The starting design is an 84-residue minibinder that lays its first and third helices across a mostly helical, largely hydrophobic face of its target, a SpoIIAA-like protein from Bacteroidota.

Target: MLVAESNLKYELEDVYILSTGVFYFFEDFIISEINEGVHFNWEAAQDIIELALNHYGSGSKISYISNRIHSYSIEAQDWLKFFKQRHTLRSFAVVTYSKSGLINVMMEKIFFKSKIKTFENLYDAAAWVSTHKPTIRDKSMVS

Starting binder: SNDLITDESTPEQEQLIEDFARILQRVLQDAYNSPVKSTADELEDRIKREINKFESGAAIAFLWKLFDWMRDEIRDLLVAIVNQ

All structures and binding outcomes here are computed predictions, not laboratory measurements. Each candidate mutates the current lead, the best binder so far.

Binder E73 rests against target I110 and forms a salt bridge with K113. Does the E73F candidate hold the target more tightly?

Prediction: Seemingly not; its grip loosens sharply. No reliable pose emerges, perhaps because a bulky, uncharged ring is a poor partner for the lysine.

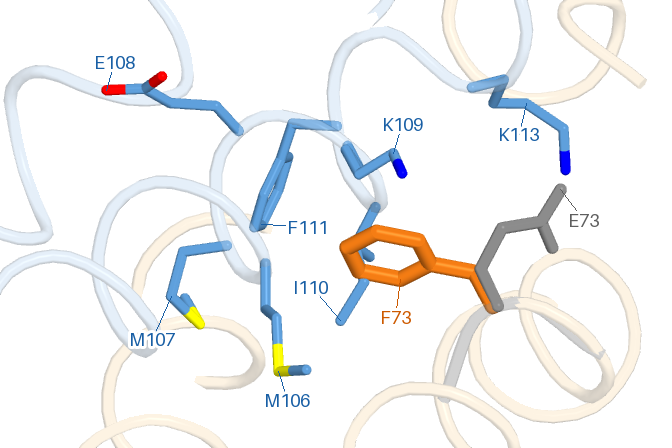
E73F overlaid on the earlier pose near target I110 and K113, with the old side chain gray, the new one orange and target residues blue. These views use one predicted model apiece and draw its polar contacts as dashes; a bond that most other predictions lack is treated as absent in the text.

Binder Q29 grazes target I103. Were the binder to carry Q29E, how would it fare?

Prediction: Likely better, making this the current lead. E29 settles against I103, and binder D3 gains a hydrogen bond to target H87. These contacts do not explain why the charge helps.

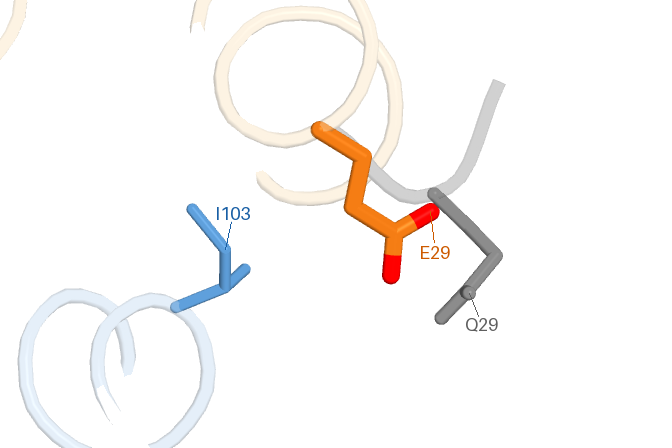
Q29E beside target I103.

Binder L28 touches target I103 and M106, while E73 meets target I110 and K113. Can L28Y with E73Y out-bind the current lead?

Prediction: No, it falls far short. The complex has no dependable pose. A ring at 73 is again suspect, though Y28 may also crowd the interface.

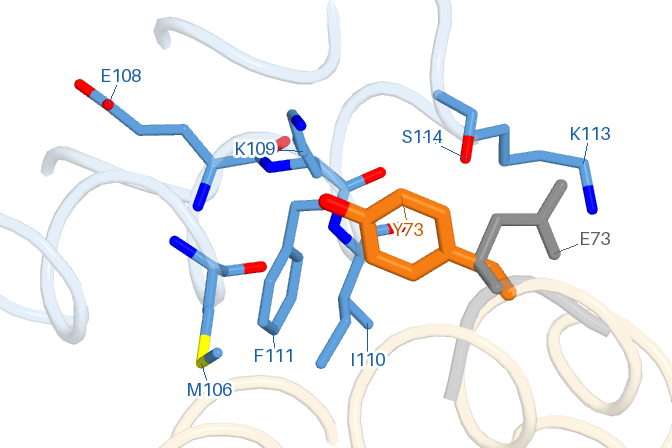
E73Y overlaid on the earlier pose near target I110 and K113.

Binder I17 contacts target L80, and binder I81 contacts target M106. What is the expected outcome of I17F with I81L?

Prediction: Likely improved, and both mutations carry forward. F17 reaches target F83 and F111 as well as L80, while L81 stays on M106 and binder A21 leaves F111. The ring plausibly fills this hydrophobic patch better, but either mutation could contribute.

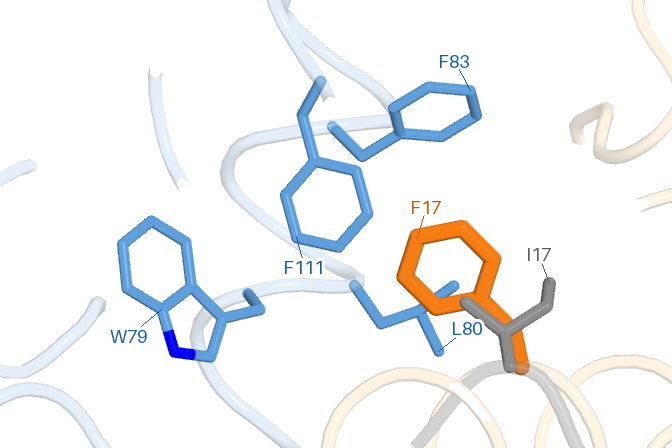
I17F among target L80, F83 and F111.

Binder F17 sits against target L80, F83 and F111, and binder E18 against target Q77 and L80. Does F17Y with E18K tighten the hold?

Prediction: Seemingly not; the grip is much looser. Y17 loses F83, K18 loses L80, and binder L28 leaves target I103 and M106, although other residues gain F111. Burying a hydroxyl or reversing the charge may shift the helix.

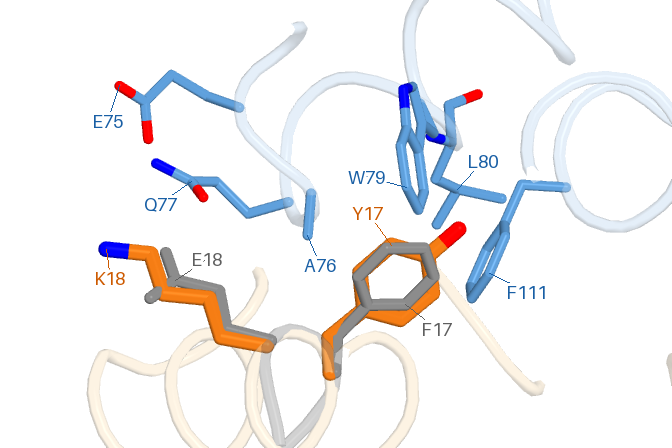
F17Y and E18K near target Q77, L80 and F111, with the old binder overlaid on the new pose.

Binder W69 touches target F83 and K113, and E73 touches I110 and pairs with K113. How would a candidate carrying W69K and E73V fare?

Prediction: Likely worse. K69 retains only a backbone hydrogen bond to K113, and V73 keeps its packing without the salt bridge. Adding positive charge and removing negative charge beside a lysine is probably unfavorable.

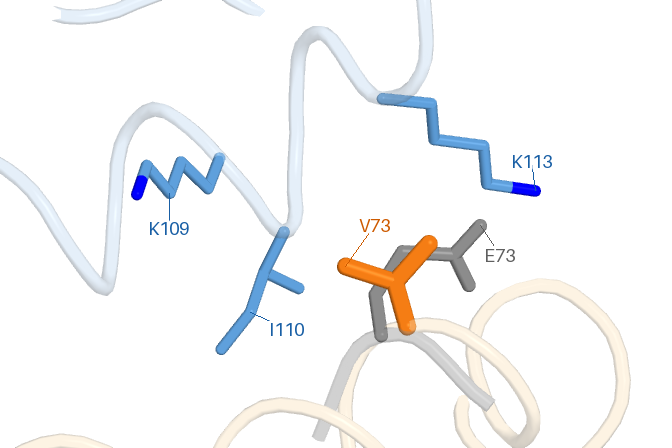
E73V near target I110 and K113.

Binder S1 has no lasting target contact, and R22 leans on target A76. Can S1R with R22H out-bind the current lead?

Prediction: No, it falls well short. R1 stays unengaged, H22 only brushes target A76 and Q77, and binder E18 loses Q77. Looser packing here may account for some of the drop.

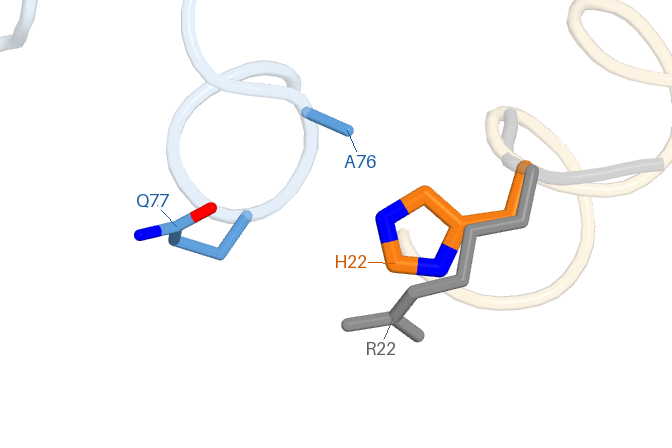
R22H near target A76 and Q77.

Binder E18 lies against target Q77 and L80, while binder A80 makes no consistent contact. What should be expected of E18I with A80E?

Prediction: Likely improved binding, so both join the current lead. I18 adds target A76 to the earlier contacts, and E80 just reaches target K109. Better hydrophobic packing and charge attraction could each help.

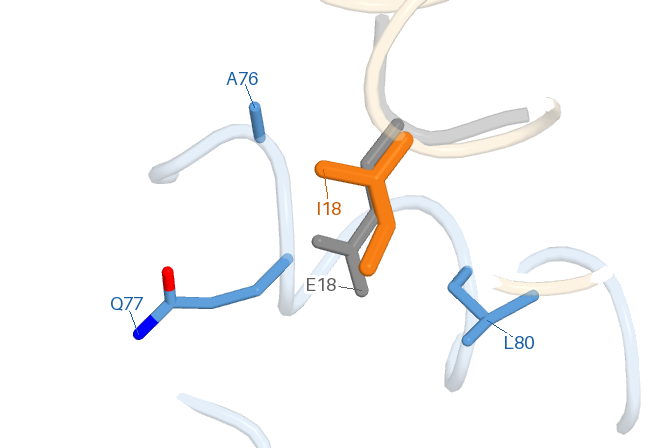
E18I against target A76, Q77 and L80.

Binder L4 sits in a loop without a stable target contact. Does the L4V candidate hold on more tightly?

Prediction: Seemingly not; its grip loosens. V4 is likewise unengaged, but binder I5 loses target K84 while A21 gains target F111. The effect is presumably indirect.

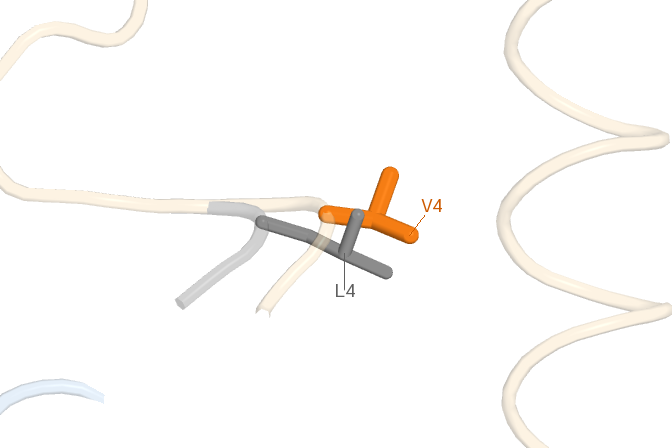
L4V, with no target residue close enough to draw.

Binder Q25 touches target M107, and E73 engages target I110 and K113. Were the binder to carry Q25F and E73D, how would it fare?

Prediction: Likely worse. F25 adds target I103, but binder E29 loses it and A21 loses target W79. D73 keeps the salt bridge without the packing, suggesting that length matters here, though F25 could be responsible instead.

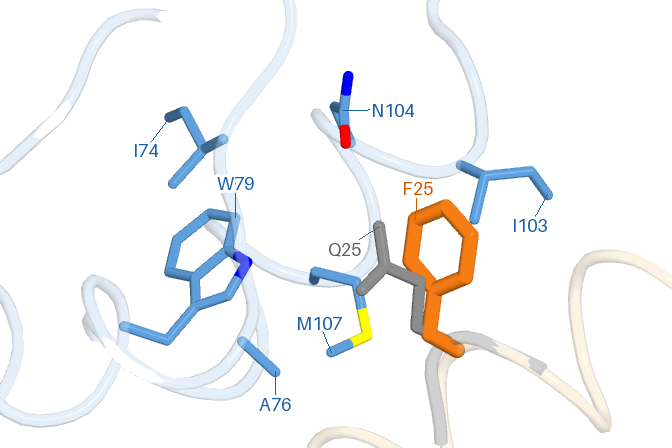
Q25F near target W79, I103 and M107.

Binder L28 contacts target I103 and M106, and binder L81 also meets M106. Can L28I with L81E out-bind the current lead?

Prediction: No, it trails by a wide margin. Both positions keep their partners and E81 adds target L102, so the contacts offer little explanation. A charge against hydrophobic residues, or altered branching at 28, may be costly.

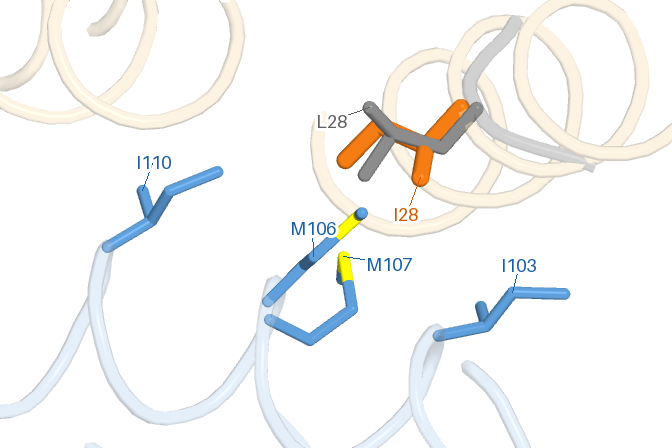
L28I near target I103, M106 and M107.

Binder M70 touches target I110 and F111, and binder L77 touches target M106, K109 and I110. What is the expected outcome of M70F with L77V?

Prediction: Likely improved, and the pair is kept. F70 adds target F83 and K113, while V77 gives up K109. Binder F20, A21 and L24 close onto F111, and W69 releases F83. Together, the larger and smaller side chains may let the helices seat more snugly.

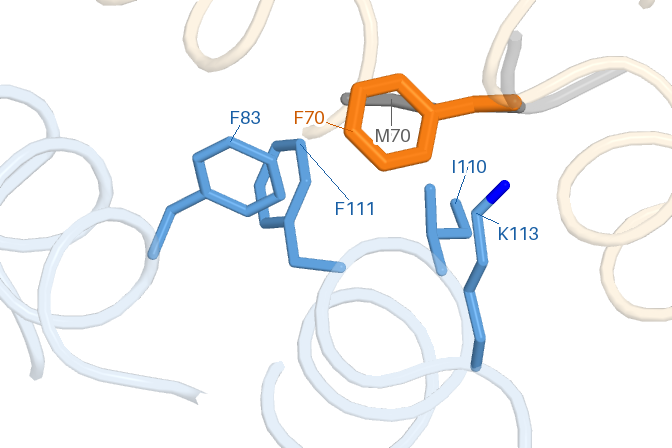
M70F among target F83, I110, F111 and K113.

Binder D3 forms a salt bridge with target R86, and Y32 covers target L102 and I103. Does D3P with Y32E tighten the hold?

Prediction: Seemingly not; the grip stays similar, and the current lead stands. P3 disengages, E32 keeps only I103, and binder Q84 loses its hydrogen bond to target K99. These outlying contacts appear dispensable.

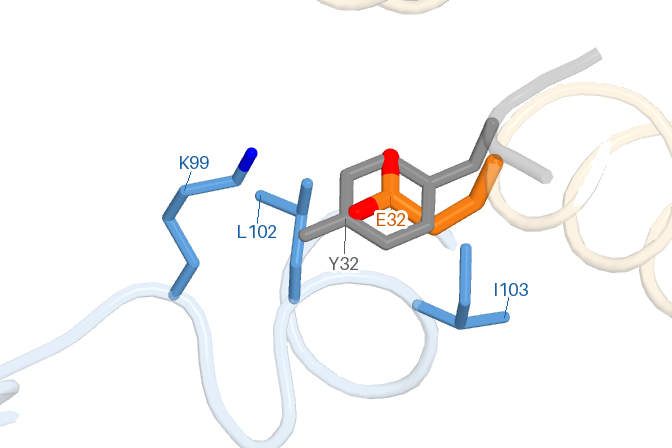
Y32E near target K99, L102 and I103.

Binder F17 meets target L80, F83 and F111, while W69 rests on target K113. How would a candidate with F17M and W69Q fare?

Prediction: Likely worse. M17 keeps the same partners, but Q69 retains only the backbone hydrogen bond to K113. Binder I5, A21 and E73 also lose interactions. Flexible side chains may support the interface less well than rings.

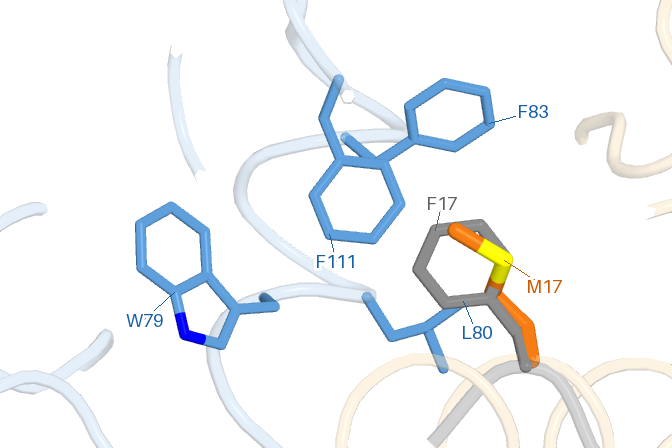
F17M among target L80, F83 and F111.

Binder D3 pairs with target R86, and R22 touches target A76. Can D3Q with R22W out-bind the current lead?

Prediction: No, it ties, and neither mutation is kept. Q3 loses the salt bridge, while W22 stays on A76. Position 22 may need packing more than charge.

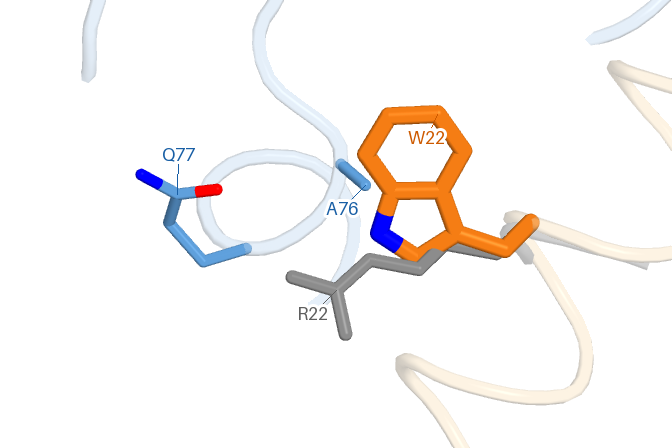
R22W beside target A76 and Q77.

Binder Y32 lies on target L102 and I103. What should be expected of Y32F?

Prediction: Likely comparable binding, leaving the current lead in place. F32 keeps both contacts, so the hydroxyl seems unnecessary. The salt bridge from binder E73 to target K113 disappears without evident cost.

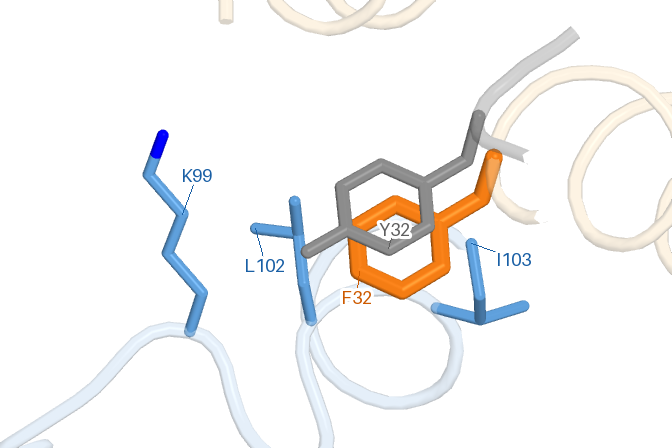
Y32F beside target L102 and I103.

Binder F17 contacts target L80, F83 and F111, and L28 contacts target I103, M106 and M107. Does F17V with L28I hold on more tightly?

Prediction: Seemingly not; its grip weakens greatly. V17 reaches only L80, I28 loses M107, and binder I18 and F20 also shed contacts, despite gains at Y32 and W69. Valine is probably too small, though L28I may share the blame.

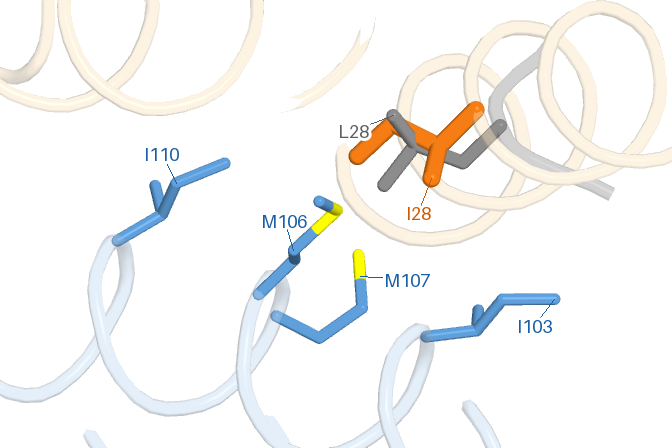
L28I near target I103, M106 and M107.

The best design overall carries I17F, E18I, Q29E, M70F, L77V, A80E and I81L, and is predicted to bind far better than the start.

Final binder: SNDLITDESTPEQEQLFIDFARILQRVLEDAYNSPVKSTADELEDRIKREINKFESGAAIAFLWKLFDWFRDEIRDVLVELVNQ

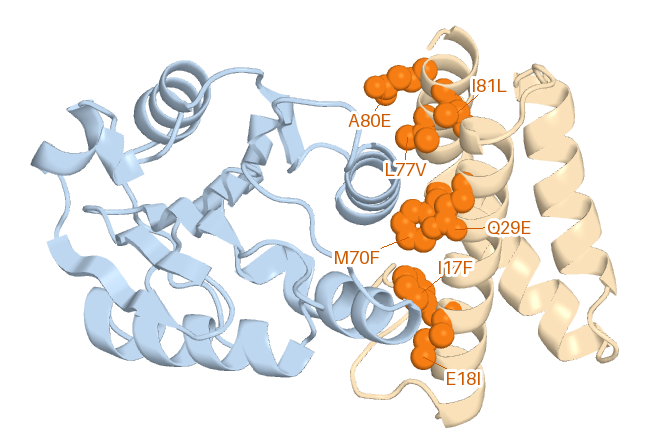
The final complex, with the target pale blue, the binder pale orange and side chains that differ from the start as orange spheres.

What does this target want from a binder?

The predictions favor hydrophobic coverage of target L80, F83, I110 and F111, with phenylalanines at binder positions 17 and 70 supported by I18, F20, A21 and L24. Binder L28, V77 and L81 extend that coverage around target M106. Glutamates at binder 73 and 80 complement target K113 and K109, with E73 supplying packing as well as charge. Glutamate is also favored at 29, the only retained mutation tested alone. Binder positions 3 and 32 seem tolerant, and 22 accepts arginine or tryptophan.

The predictions disfavor rings at binder position 73 and valine at 4. On the less certain evidence of paired mutations, they also argue against shortening E73, replacing F17, L28 or W69, and placing histidine at 22 or glutamate at 81.